The target was chorismate mutase from Chloroflexota.

Target sequence: MSQIACRGIRGATTSDNNDRESIIDATKKLLESIVNENDLNVDDIAAAFFTTTKDLNAEYPAVAARRSLGWTEVALFNTHEMEVPNDISRCIRVLLLVNTNKKQSEINNIYLKDAINLRNRGSDIN

Starting minibinder sequence: SLTWKEIMQQKLDANPEMLGILEGYRGFLQKYRGDKDYAAKVKAEAKVVEKKLEAAGASINDAYNMVDYYESQ

Backbone model:
């Protein structure tokens, strides 16, 4: 039986528009996908760190976690992403820190919509 | 550079089994359009379709995106 360890889970998606409902919907779907594909219990999620590209400023992604999904005990942080030339427009990124008995190699990172292009940009080959 | 929809279409064009699964899903969406419980039926069927796509070789991310692509049409 594997030991409980802190694991990082990455995710990204894009929002259709810079408005509150679009940002919340995109973030909610992303978080639901991460929870489902990693068999997470919300009580085991220590923190969620969100970034948006600067063209998304109508609402905090963390609102989807706290208000739509009920993540009231999870530490939530929002910021803008670094400006890198030719980056994806309207992108929401998240890093979850979770306590789990899964090994890092068993973690499923989730990339939706135009964020699918992020799987291949850096050295992230999983 | 290609959009995610164009990427999904290229992958489907290259994989008749996956294309067949999604054409079946298109038929499901058309059949139940207008039902009072349509959203619930689609949510449940989407999970079935995602698993079929994964069994056919799609990555988890591709399965989610292929389903979303067909729902957006």

Nothing was measured in the lab: structures and outcomes alike were computed predictions.

## Round 1: Trp4 to Gln

Trp4, in the binder's first helix, lay against target Lys113 and Asp114, and its backbone hydrogen-bonded to Asp114. In the Gln variant, the predicted interaction with the target was weakened. The binder could no longer be placed with confidence, leaving no new contacts to inspect. The broad indole ring probably offered a packing surface that a flexible amide could not. The starting design remained the running best.

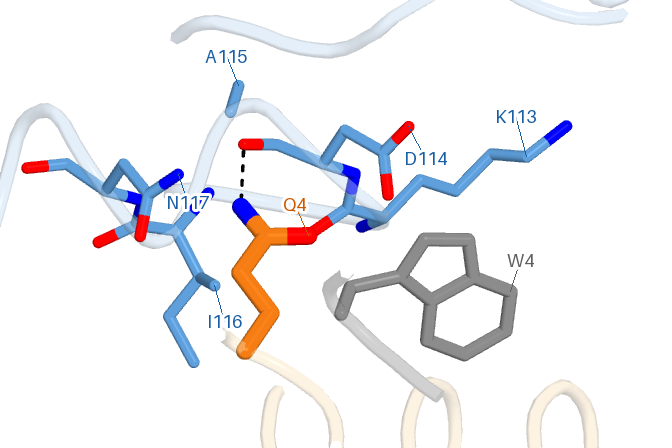
Trp4 to Gln near target Lys113 and Asp114, with the old side chain gray, the new one orange and target residues blue. In every panel, a dashed line is a polar contact in that particular model; some don't hold up in repeat predictions, and the text doesn't count them.

## Round 2: Tyr64 to Pro

Tyr64, in the binder's fourth helix, touched target Ser33, Glu37 and Leu112 and formed hydrogen bonds with Asn36 and Glu37. Given the swap to Pro, the variant was expected to roughly equal the running best in binding, and it was not kept. Pro64 retained only the Leu112 contact. Elsewhere, binder Asp68 gained a salt bridge to target Lys113, while binder Glu50 came near the similarly charged target Glu37. The bridge may have offset the losses, but the contacts did not fully explain why a helix-breaking residue was tolerated.

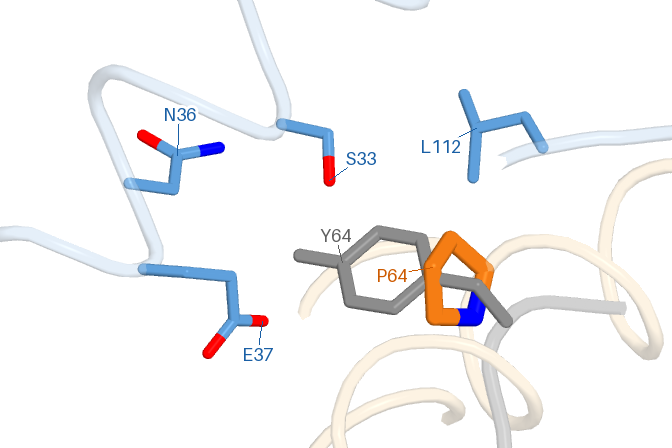
Tyr64 to Pro, with target Ser33, Asn36, Glu37 and Leu112.

## Round 3: Trp4 to Asn

This swap put a short amide in place of the binder ring that rested on target Lys113 and Asp114. Modeling suggested that, with Asn at position 4, the binder lost affinity for the target. As with Gln, no reliable bound arrangement emerged, which was consistent with a need for a large, mostly nonpolar side chain here. Trp4 stayed.

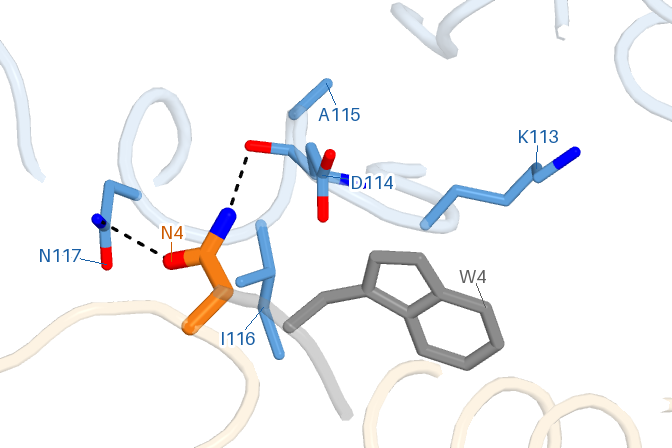
Trp4 to Asn beside the target stretch from Lys113 to Asn117.

## Round 4: Glu54 to Arg

Glu54, in the binder's third helix, held its negative charge close to that of target Glu37. I'd call the swap to Arg a winner for predicted binding, and by a large margin. Arg54 formed a salt bridge with Glu37, so a single change replaced a likely repulsion with an attraction. The round did not separate the value of removing the acid from that of adding the base. This variant became the running best.

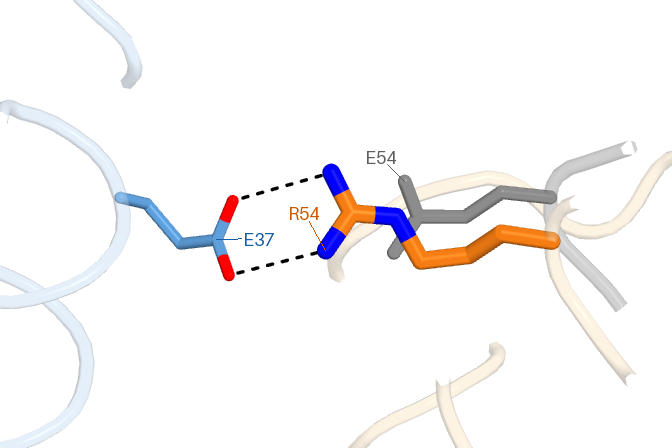
Glu54 to Arg, with target Glu37.

## Round 5: Asn61 to Leu

Asn61, in the binder's fourth helix, sat against target Ile110 and Tyr111 and hydrogen-bonded to the backbone of Tyr111. The Leu variant was predicted to be a much weaker binder than the running best and was dropped. Its position on the target was uncertain. Leu is close to Asn in size, but its side chain cannot form hydrogen bonds, so it may have left the backbone of the target strand without a polar partner.

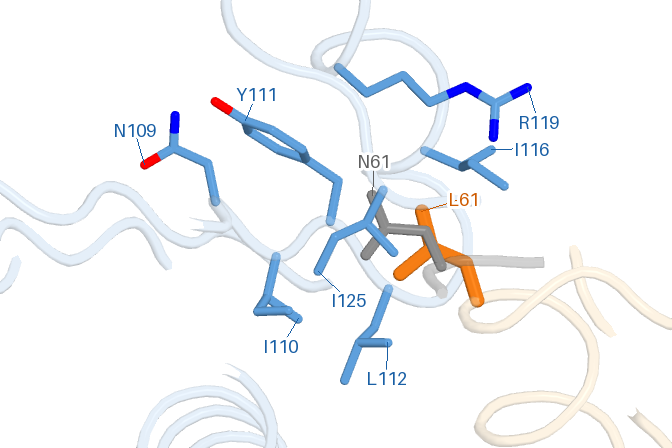
Asn61 to Leu among target residues including Asn109, Ile110, Tyr111 and Leu112.

## Round 6: Ile60 to Leu

In the running best, Ile60 of the fourth helix contacted target Glu37 and Asn108. In the Leu variant, the modeled interaction was weakened, so Ile stayed. Leu60 kept both contacts and also reached target Ile110, but binder Asn65 lost a hydrogen bond to the backbone of target Tyr111. Moving the side chain's branch point may have changed how the helix sat against the strand, at a cost the extra contact did not repay.

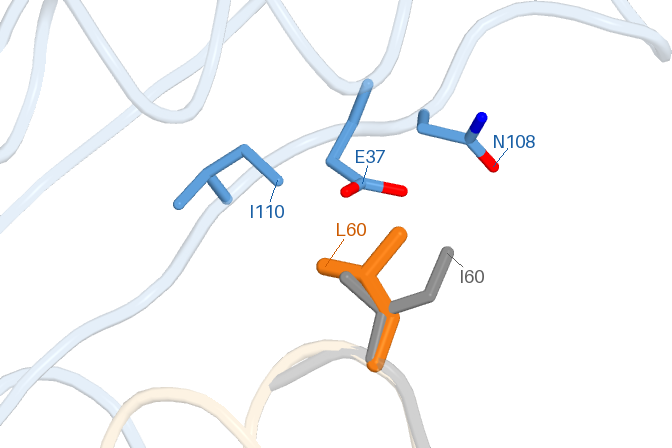
Ile60 to Leu, with target Glu37, Asn108 and Ile110.

## Round 7: Thr3 to Ser

Thr3, in the loop before the binder's first helix, only grazed target Asp114. With Ser there, the variant was expected to bind about as well as the running best. Ser3 made the same glancing contact, suggesting that the methyl group of Thr contributed little to the interface. The swap was not carried forward.

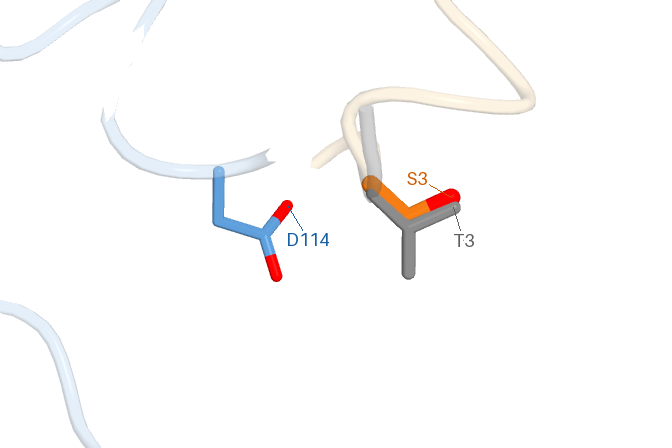
Thr3 to Ser next to target Asp114.

## Round 8: Asn61 to Tyr

An aromatic ring replaced the binder amide that touched target Ile110 and Tyr111 and bonded to the Tyr111 backbone. Modeling suggested that the binder roughly retained its affinity, and the running best kept Asn. Tyr61 hydrogen-bonded to the backbone of target Asn109 instead and lay against Ile110, Tyr111, Ile116 and Arg119.

Elsewhere, binder Trp4 gained a hydrogen bond to target Asp16, and binder Asp68 met target Lys29 while nearing the negative charge of Asp25. Binder Lys11 moved away from the positive target Arg119, binder Ile60 left target Asn108, and binder Asn65 lost its bond to target Tyr111. Set beside the Leu result, this suggested that bonding to the target backbone mattered more than size at position 61, though so many shifts made the inference tentative.

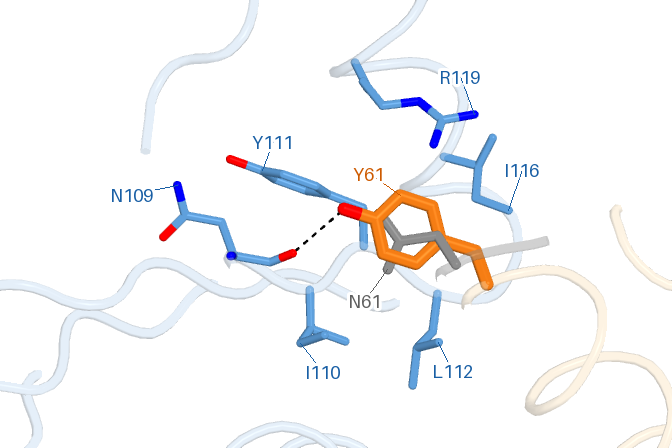
Asn61 to Tyr, with target Asn109, Ile110, Tyr111, Ile116 and Arg119.

## Round 9: Ile60 to Val

This swap trimmed one carbon from the binder side chain that met target Glu37 and Asn108. I'd call it a loser for predicted binding, and it was set aside. Val60 still touched Glu37 but no longer reached Asn108, and a new salt bridge between binder Asp68 and target Lys29 did not make up the difference. Since Leu had also fallen short, the site seemed to favor both the length and the branching of Ile.

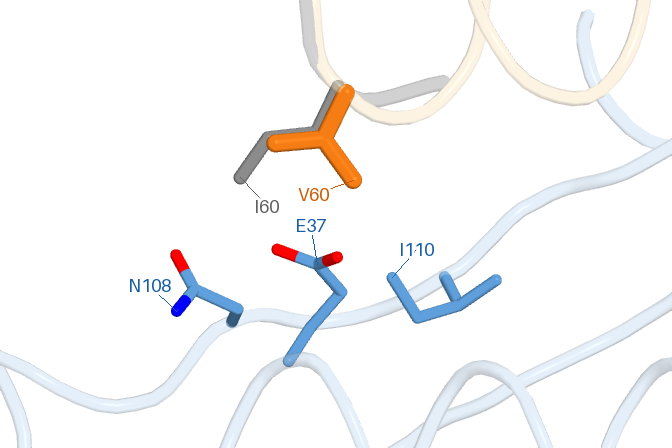
Ile60 to Val beside target Glu37, Asn108 and Ile110.

## Round 10: Trp4 to Asp

A small acid replaced the binder's indole alongside target Lys113 and Asp114. The Asp variant was computed to be a far weaker binder than the running best and was discarded. The binder shifted, leaving Asp4 against target Asn117. Binder Asn61 gained a hydrogen bond to the backbone of target Asn109, but binder Tyr64 lost its bond to target Asn36. Binder Asn65 picked up target Ile116 while giving up its Leu112 contact and its bond to the Lys113 backbone. Lost ring packing, perhaps compounded by repulsion from Asp114, appeared to unsettle the wider interface.

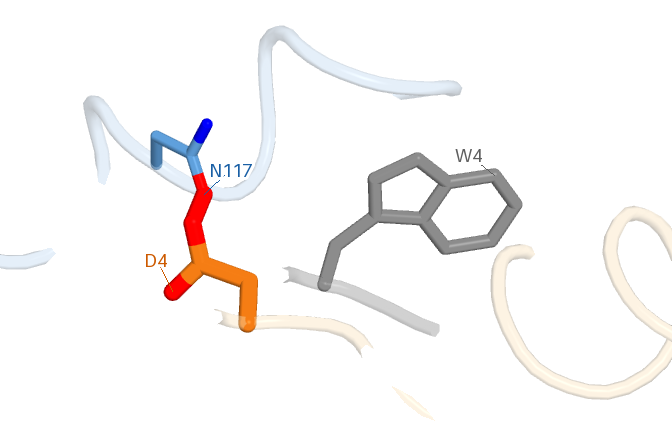
Trp4 to Asp near target Asn117, with the old binder laid onto the new pose.

## Round 11: Ile60 to Arg

Binder Ile60, nestled against target Glu37 and Asn108, was exchanged for a long, positively charged residue. In the Arg variant, the predicted interaction was greatly weakened, and Ile was retained. No trustworthy model of the complex resulted. Although the nearby Glu37 offered an opposite charge, this position probably depended on a close nonpolar fit, as the Leu and Val swaps had implied.

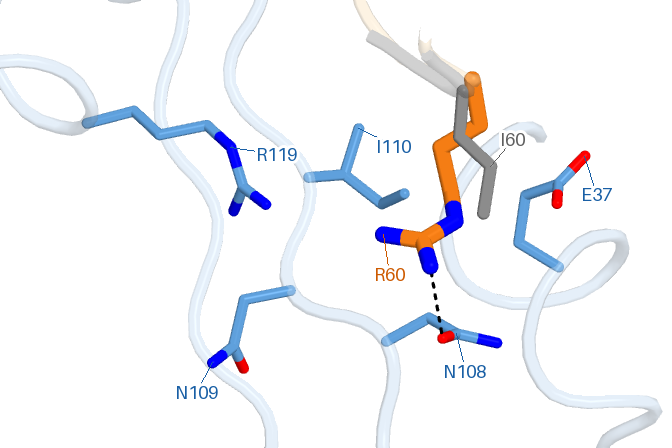
Ile60 to Arg among target Glu37, Asn108, Asn109, Ile110 and Arg119.

## Round 12: Tyr64 to Ala

This swap removed the binder ring that covered target Ser33, Glu37 and Leu112, along with the hydroxyl available to Asn36 and Glu37. Given Ala, the variant was expected to fall short of the running best in binding, and it was not kept. Ala64 merely brushed Leu112. Pro had also lost the hydrogen bonds but still leaned on Leu112, so that packing may have been the more important part, although Pro was tried in an earlier design.

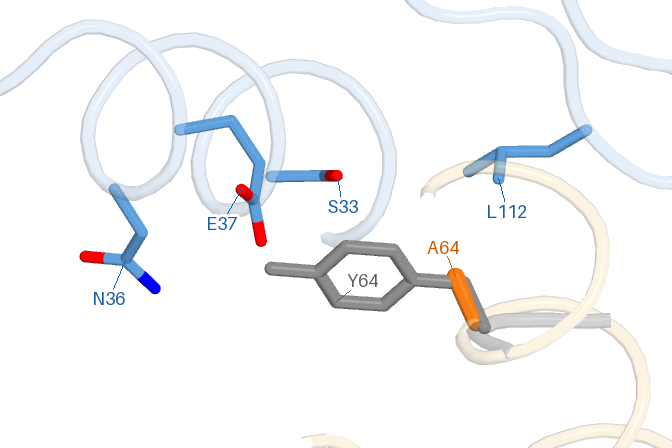
Tyr64 to Ala facing target Ser33, Asn36, Glu37 and Leu112.

## Round 13: Asp68 to Leu

Asp68, further along the binder's fourth helix, made only marginal contact with target Lys113. Modeling suggested that, upon the swap to Leu, the binder gained affinity. Leu68 settled against target Leu112, and binder Lys43 gained a salt bridge to target Glu32. A nonpolar side chain likely suited this spot because it extended the cover that binder Tyr64 and Asn65 already gave the target's leucine. The new running best carried Arg54 and Leu68.

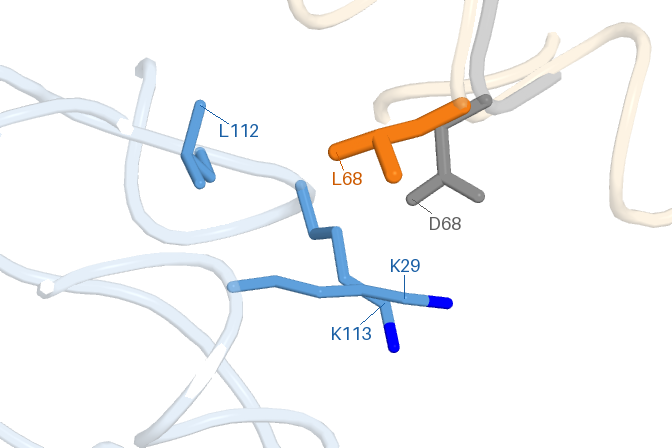
Asp68 to Leu, with target Lys29, Leu112 and Lys113.

## Round 14: Thr3 to Ser

The swap from round 7 was repeated on the updated binder, where Thr3 still lay at the fringe of target Asp114. I'd call it neutral for predicted binding. Ser3 again made only faint contact with Asp114, supporting the view that either small hydroxyl side chain would serve. Thr3 was left in place.

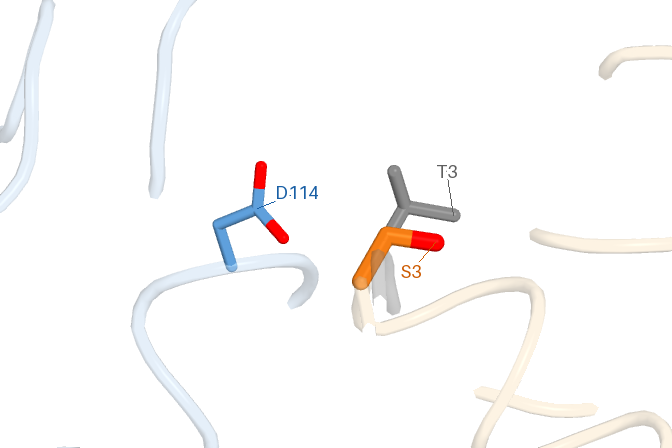
Thr3 to Ser, with target Asp114.

## Round 15: Glu50 to Arg

Glu50, in the binder's third helix, had no consistent contact with the target. The Arg variant was predicted to be a stronger binder than the running best. Arg50 found no steady partner either, and two salt bridges disappeared: binder Arg54 with target Glu37, and binder Asp62 with target Arg119. The contacts did not explain the gain. One possibility was a better long-range charge match with the target helix bearing Glu32 and Glu37. Arg50 joined Arg54 and Leu68 in the running best.

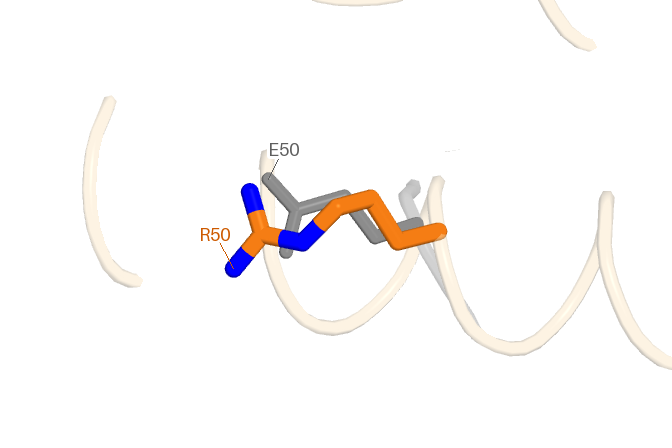
Glu50 to Arg, with no target residue close enough to be drawn.

## Round 16: Trp4 to Lys

Binder Trp4, still resting on target Lys113 and Asp114, was replaced with a flexible, positively charged side chain. In the Lys variant, the computed interaction was sharply weakened, and the swap was rejected. The binder had no dependable placement on the target. With both charges and both amides faring poorly, loss of the large ring was the simplest shared explanation.

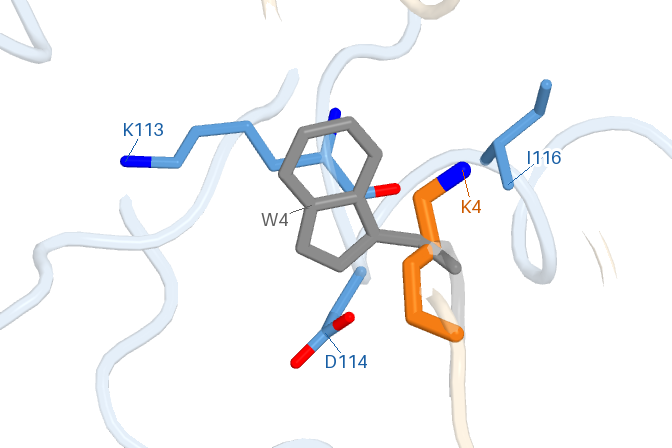
Trp4 to Lys near target Lys113, Asp114 and Ile116.

## Round 17: Tyr64 to Leu

Binder Tyr64 still contacted target Ser33, Glu37 and Leu112 and hydrogen-bonded to Asn36 and Glu37. Given Leu, the variant was expected to about match the running best in binding, so Tyr stayed. Leu64 lacked those hydrogen bonds but fitted against target Ser33, Ile110 and Leu112. Binder Asp62 regained its salt bridge to target Arg119, while binder Lys43 lost its bridge to target Glu32. Together with Pro and Ala, this pointed to packing against Leu112 as the position's likely main role.

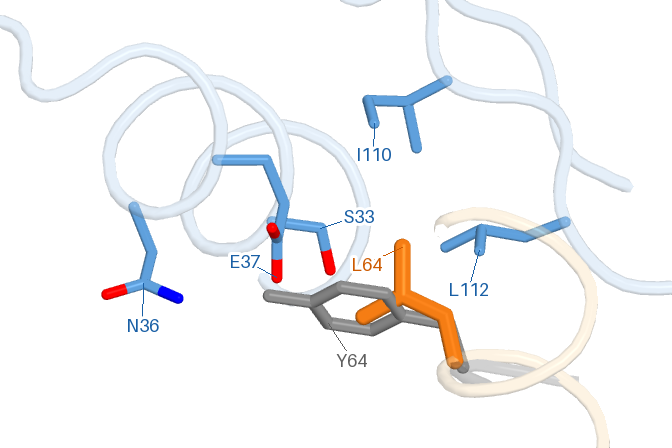
Tyr64 to Leu among target Ser33, Asn36, Glu37, Ile110 and Leu112.

## The best design and what the target wants

The best design overall came from round 15 and combined Glu50 to Arg, Glu54 to Arg and Asp68 to Leu. It was predicted to bind far better than the start, with a confidently modeled interface.

Final sequence: SLTWKEIMQQKLDANPEMLGILEGYRGFLQKYRGDKDYAAKVKAEAKVVRKKLRAAGASINDAYNMVLYYESQ

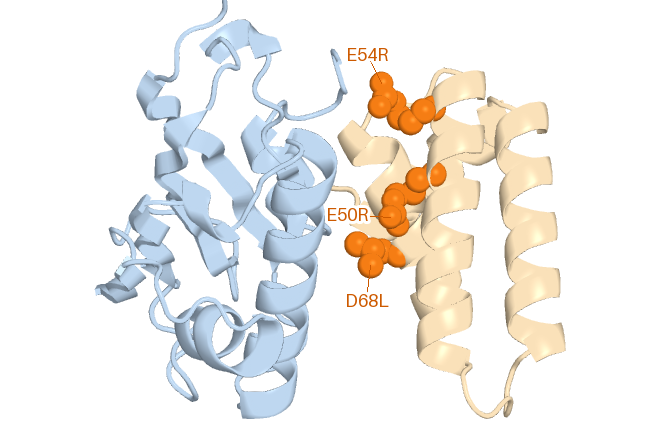
The whole final complex, with the target pale blue, the binder pale orange and the side chains that differ from the start as orange spheres.

The predictions favored a binder whose fourth helix lay along target Asn108 to Lys113. On that helix, position 60 did best with Ile. Position 61 appeared to need a side chain able to hydrogen-bond to the target backbone, either Asn or Tyr. Binder Asn65 added bonds to the backbone of target Tyr111 and Lys113, though it was never varied. Target Leu112 seemed to reward nonpolar cover, from Leu at binder position 68 and Tyr or Leu at 64.

Outside that helix, the predictions favored Trp at binder position 4, against target Lys113 and Asp114. They also preferred Arg to Glu at binder positions 50 and 54, plausibly for overall charge balance, since the final design's salt bridge came from Lys43 to target Glu32 and from neither arginine. The binder choices to avoid were amide or charged replacements for Trp4, Leu, Val or Arg at 60, Leu at 61, Ala at 64, and acidic side chains near target Glu37.